The target is a cysteine methyltransferase from Bacillota.

Target sequence: MESKNLYDKIYKAVMSIPSGQVATYGQIAVMTGNRGYARVVGNALHKNPAPGIIPCHRVVNAKGRLAPHFAFGGAGEQQRLLEAEGVEVLNGFVDLEKYQMRNLLGNINKYLY

Starting minibinder sequence: SLKKKVSKMTQEQAVNYVLDLIDEDDPDIDYYKELMKLVRKKFDVKKTEKLLIKKLKEYDKENAKYPSEDIKKRVKEDEKMLKKVIKLLNQ

Here is the predicted structure of the unmutated complex.
Amino acid sequence: MESKNLYDKIYKAVMSIPSGQVATYGQIAVMTGNRGYARVVGNALHKNPAPGIIPCHRVVNAKGRLAPHFAFGGAGEQQRLLEAEGVEVLNGFVDLEKYQMRNLLGNINKYLY
Amino acid sequence: SLKKKVSKMTQEQAVNYVLDLIDEDDPDIDYYKELMKLVRKKFDVKKTEKLLIKKLKEYDKENAKYPSEDIKKRVKEDEKMLKKVIKLLNQ
């Protein structure tokens, strides 16, 4: 119940990331109820049941780093998908100041970092 | 730059950022060294240490609800990394 319900919440949160934006694992974790779930977020995205529909490629780490072992075609594929959506990737990083998804009030997570 | 990023942070934001890196298993120890140098220069070291410990314990408690050997192993690794980070903070 709890683990399946949490994975479903994670996928729903990831599906809310607009094309052209990114979110951090911690940001997705907060959306599901607890910042400490970022590791569970990573596990859930690795097991994504619908790649291409649930846009796990839009999730990056707290530095803006792409996943070095992105499950659905490797690190190069995540970069290709982001660039196709207009997200610049430089040396494996996304500029979070520019691309990080805003909360419901239009604020980005920068006041939390 | 990291210096610029930290200059804009509150103490709680800095604690959250450090814990996000630990929880995401960032392996770059030199990044942690630079981060902790900046944090101890700007913020109360004792209060920062207490907040880091308290929040990671809360995260560990929540993560323990998910029956996964990977999560159990990662909780132990997070605690080990936090000890290293606290040593860096107290340099």

All structures and binding effects here are computed estimates, untested by experiment.

Round 1 makes the mutation E62V in helix 4 of the binder, where the glutamate hydrogen-bonds to target Y37 and rests against it. In the prediction, E62V appears to boost binding, and this variant becomes the template, the design on which further mutations are made. The valine gives up the hydrogen bond but packs against target N34 and Y37, so a compact nonpolar group may suit this spot. Other gains could contribute: binder D60 forms a salt bridge with target R39, and binder I71 settles onto target R39 and V40.

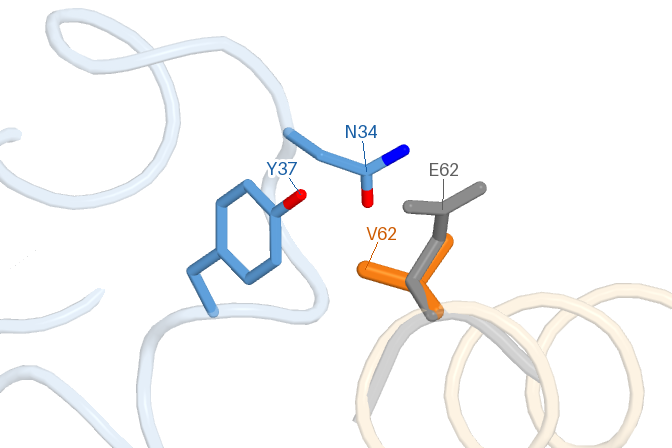
E62V beside target N34 and Y37, with the old side chain in gray, the new one in orange and target residues in blue. Here and below, any dashes link polar atoms that lie close in one sampled model; the text follows the consensus of the predictions, so the two can differ.

Round 2 tries N63D next door, where the asparagine hydrogen-bonds to the backbone of target G36. The computed outcome is a complex of about the same stability, so the template stays. The aspartate trades that bond for a salt bridge with target R39, and the two plausibly cancel.

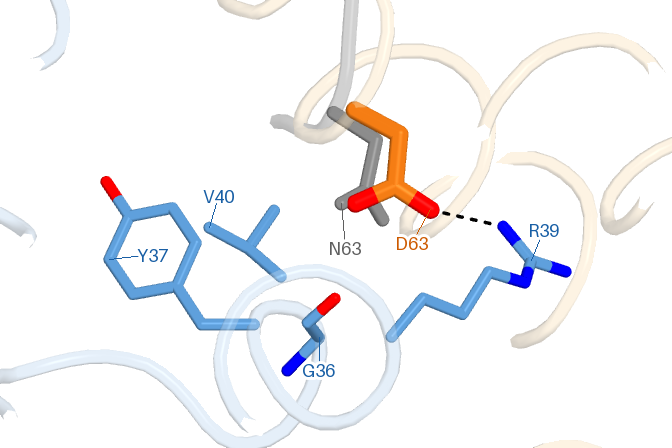
N63D with target G36, Y37, R39 and V40.

Round 3 introduces Y66K at a loop tyrosine that lies against target E2, S3, L6 and Y37. By the model's reckoning, this variant is a weaker binder than the template. The lysine only grazes target E2, S3 and K4, which suggests that a thin, charged chain cannot cover the patch as a broad ring does.

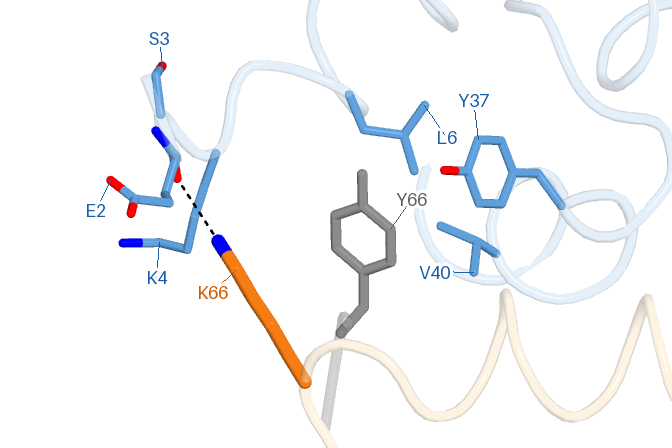
Y66K with target E2, S3, K4, L6, Y37 and V40.

Round 4 puts Y31L into helix 3, replacing a ring that leans on target K63. The binder bearing Y31L is predicted to underperform the template. Leucine still reaches that lysine, but binder L21 and D26 lose their hold on it, including the D26 salt bridge. The ring probably helps organize this cluster.

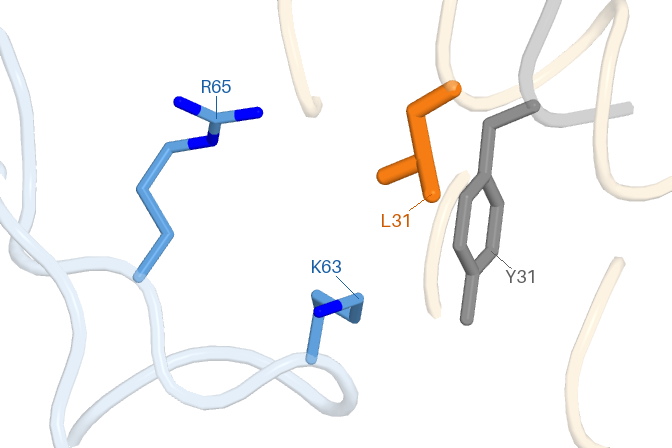
Y31L near target K63 and R65.

Round 5 tests Y17Q in helix 2, where the tyrosine packs against target A62. Relative to the template, predicted binding deteriorates sharply. The variant cannot be placed reliably on the target, so there are no new contacts to interpret. The ring may support the interface or the binder's own fold, but that is conjecture.

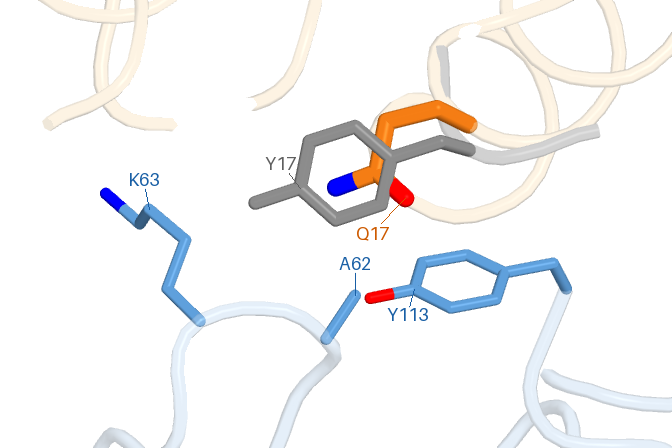
Y17Q with target A62, K63 and Y113.

Round 6 makes L21W, enlarging a helix 2 side chain that touches target K63. In the model, L21W appears to compromise binding. Tryptophan keeps that contact, but binder Y17 comes off target A62, and binder D26 loses its hydrogen bond to target N61 and its packing on K63. The larger ring seems to crowd its neighbors.

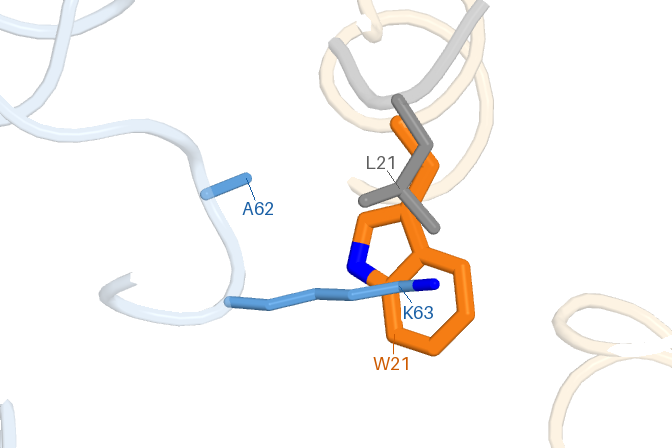
L21W beside target A62 and K63.

Round 7 brings Y59L to helix 4, where the tyrosine lies across target R35 and G36. The predicted outcome is a less stable complex. Leucine reaches only the glycine, and the salt bridge from binder D60 to target R39 is lost, although binder D25 picks one up. The shorter side chain probably cannot span the surface the ring covers.

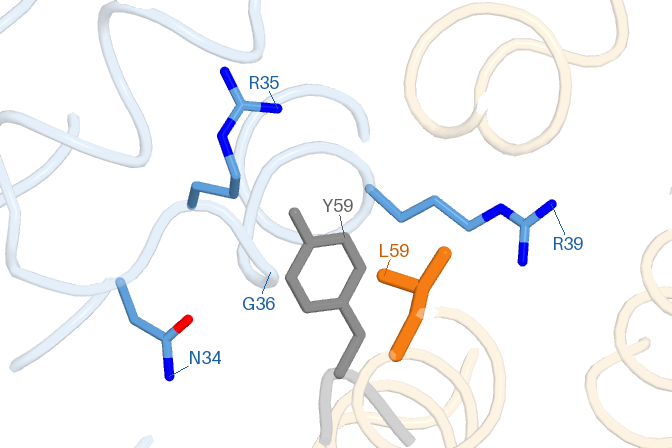
Y59L with target N34, R35, G36 and R39.

Round 8 tries K65L at the end of helix 4, where the lysine just brushes target E2. The model rates the K65L variant a weaker binder than the template. Leucine finds no lasting partner on the target, while binder D60 loses its salt bridge to target R39 and binder I71 leaves target R39 and V40. The lysine's faint contact hardly explains this, so the effect may be indirect.

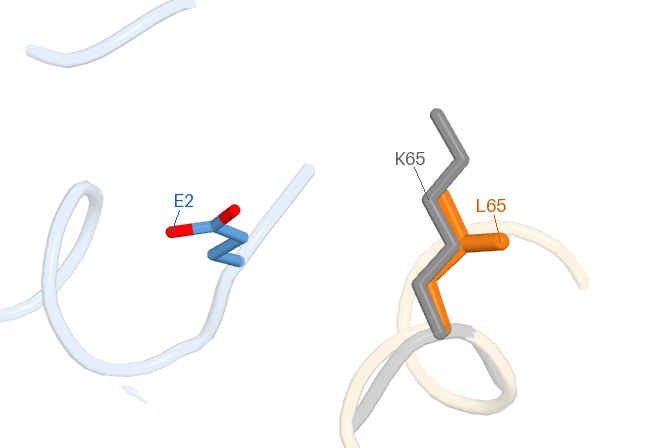
K65L near target E2.

Round 9 introduces D23M in helix 2, replacing an aspartate that forms a salt bridge with target R39. The binder bearing D23M outperforms the template in the prediction, and the mutation is carried forward with E62V. Methionine lies along target R35, G36, A38 and R39. Binder E24 also gains a hydrogen bond to the backbone of target G26, and binder V75 meets target R39. Broad packing apparently outweighs the lost charge pair, perhaps because binder D60 and D78 already offer the arginine acidic partners.

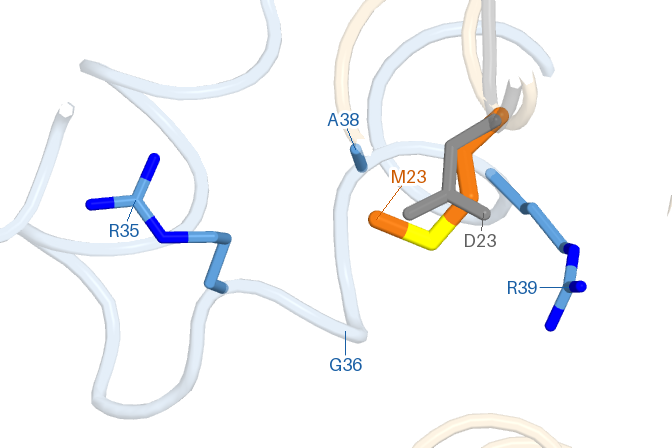
D23M with target R35, G36, A38 and R39.

Round 10 makes N63S, shortening the side chain that bonds to the backbone of target G36. Against the new template, computed binding is essentially unchanged, and the mutation is not kept. Serine preserves the backbone bond and adds one to target R39, so a small hydroxyl seems an adequate substitute for the amide.

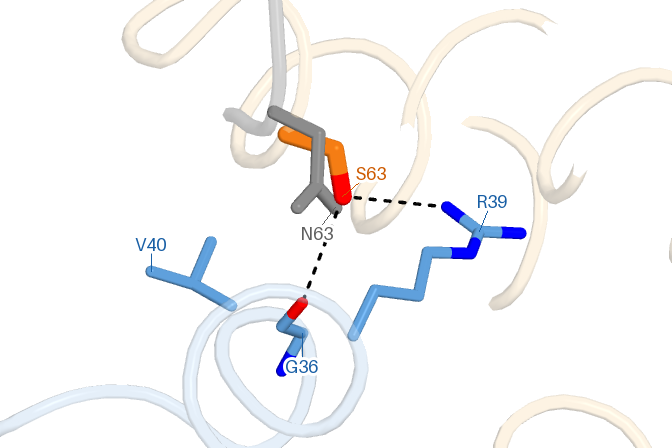
N63S beside target G36, R39 and V40.

Round 11 tests N63T at the same asparagine, with its bond to target G36. In the calculation, N63T appears to be neutral, and the template keeps asparagine. Threonine makes the same hydrogen bonds as serine and also packs against target R39. The position seems to accept several small polar residues, with no clear return on extra contacts.

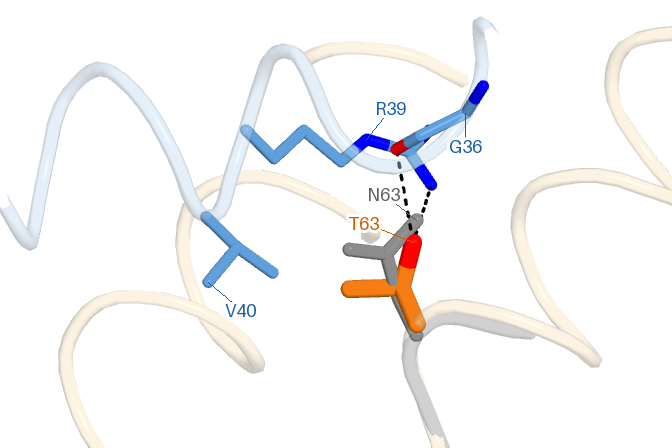
N63T beside target G36, R39 and V40.

Round 12 places I71N in helix 5, where the isoleucine sits against target V40. The modeled outcome is a destabilized complex. Asparagine only skims target N43, and target R39 loses both its packing with binder M23 and its salt bridge with binder D60. A polar amide is probably a poor replacement in a hydrophobic contact that helps seat this helix.

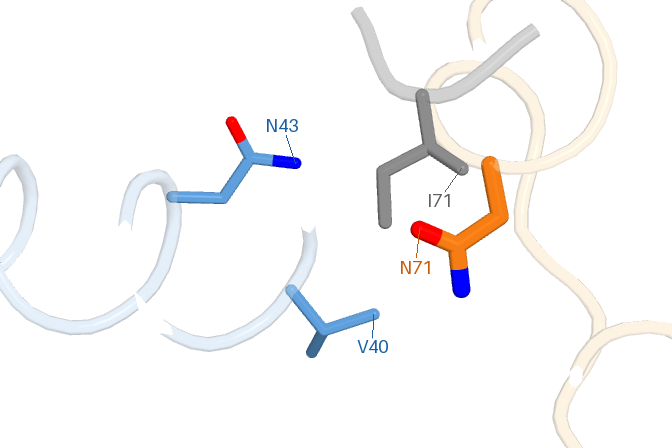
I71N with target V40 and N43.

Round 13 makes Y31F, removing the hydroxyl from the ring that rests on target K63. By the model's estimate, this variant binds about as well as the template, which stays as it is. Phenylalanine keeps the contact, and nothing shifts elsewhere. Taken with Y31L, this suggests that the aromatic ring matters and the hydroxyl is dispensable.

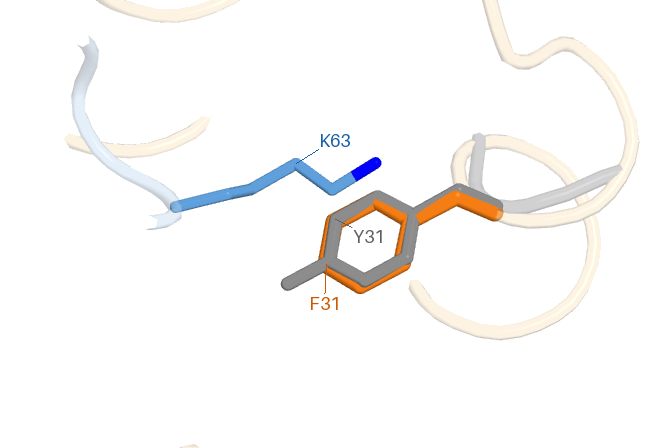
Y31F next to target K63.

Round 14 tries M9V at a loop methionine in glancing contact with target Y113. The binder bearing M9V is expected to underperform the template. Valine has no persistent contact with the target, and binder M23 slips off target R35. These small changes do not readily explain the result.

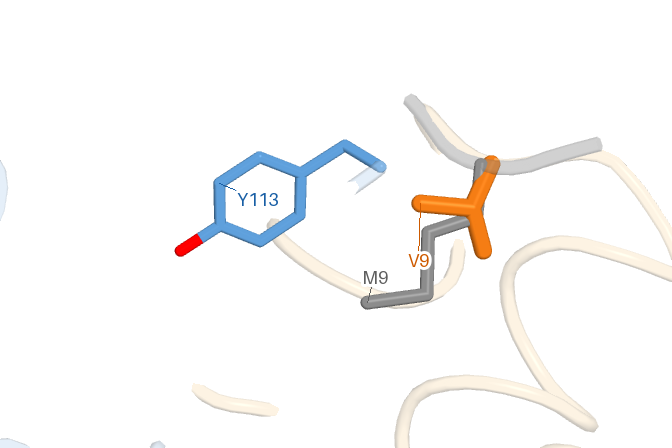
M9V near target Y113.

Round 15 introduces Y59I at the helix 4 tyrosine covering target R35 and G36. Compared with the template, predicted binding falls steeply. Isoleucine touches only the glycine, binder M23 loses its packing on target R35 and R39, and binder E24 loses its bond to target G26. As with leucine, the missing ring is the likely problem, and branching close to the helix backbone may add to the cost.

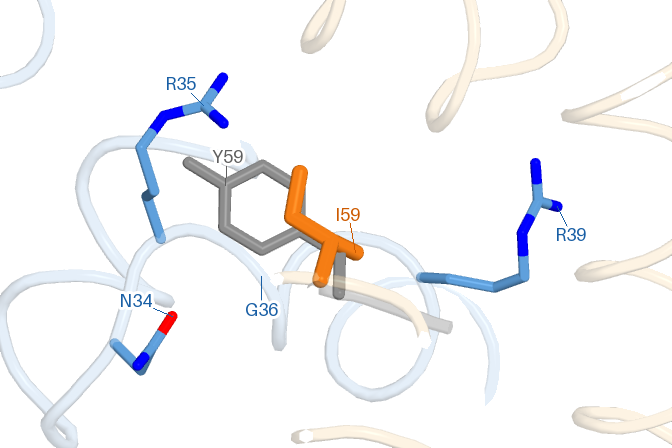
Y59I with target N34, R35, G36 and R39.

Round 16 puts D70Y into helix 5, where the aspartate scarcely reaches target N43. In the prediction, D70Y appears to strengthen binding, and it joins the template. Tyrosine packs against target G42 and N43, and binder N63 gains a hydrogen bond to target R39, though binder M23 and V62 lose contact with target R35 and N34, respectively. The ring probably covers surface beyond the aspartate's reach, where the glycine allows a close approach.

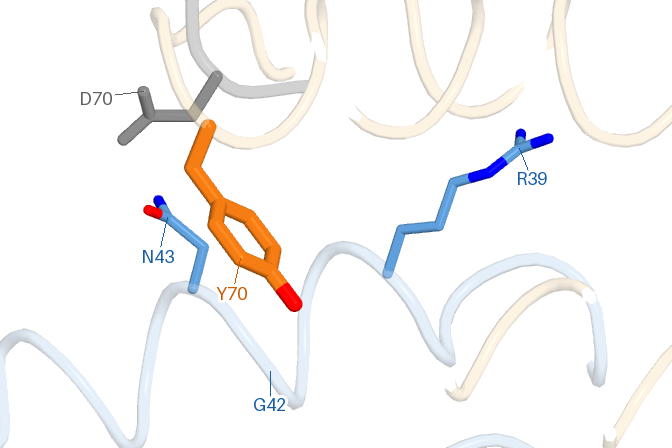
D70Y with target R39, G42 and N43.

The best design of the series combines E62V, D23M and D70Y. Its predicted binding is far better than that of the starting design, and its interface is modeled with confidence.

Final sequence: SLKKKVSKMTQEQAVNYVLDLIMEDDPDIDYYKELMKLVRKKFDVKKTEKLLIKKLKEYDKVNAKYPSEYIKKRVKEDEKMLKKVIKLLNQ

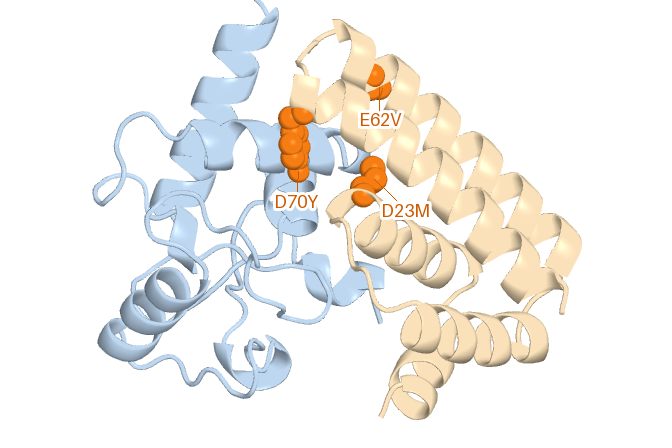
The whole final complex, with the target in pale blue, the binder in pale orange and the side chains from D23M, E62V and D70Y as orange spheres.

The predictions favor a binder that covers the target helix from R35 to N43 with nonpolar and aromatic side chains. On the binder, that means methionine at 23, valine at 62, isoleucine at 71 and tyrosines at 59, 66 and 70. Acidic residues complement this packing, with binder D20 pairing with target R35 and binder D60 and D78 with target R39, although those positions are not varied here. Binder position 63 does about equally well with asparagine, aspartate, serine or threonine.

Around target A62 and K63, the models prefer binder Y17, L21 and either tyrosine or phenylalanine at 31, alongside polar contacts from binder E24, D26 and D28. They argue most strongly against glutamine at 17 and isoleucine at 59, and they also disfavor leucine at 31 or 59, lysine at 66, asparagine at 71 and the bulk of tryptophan at 21. Binder M9 and K65 are best retained too, since the substitutions tried there weaken predicted binding even though both residues hardly meet the target.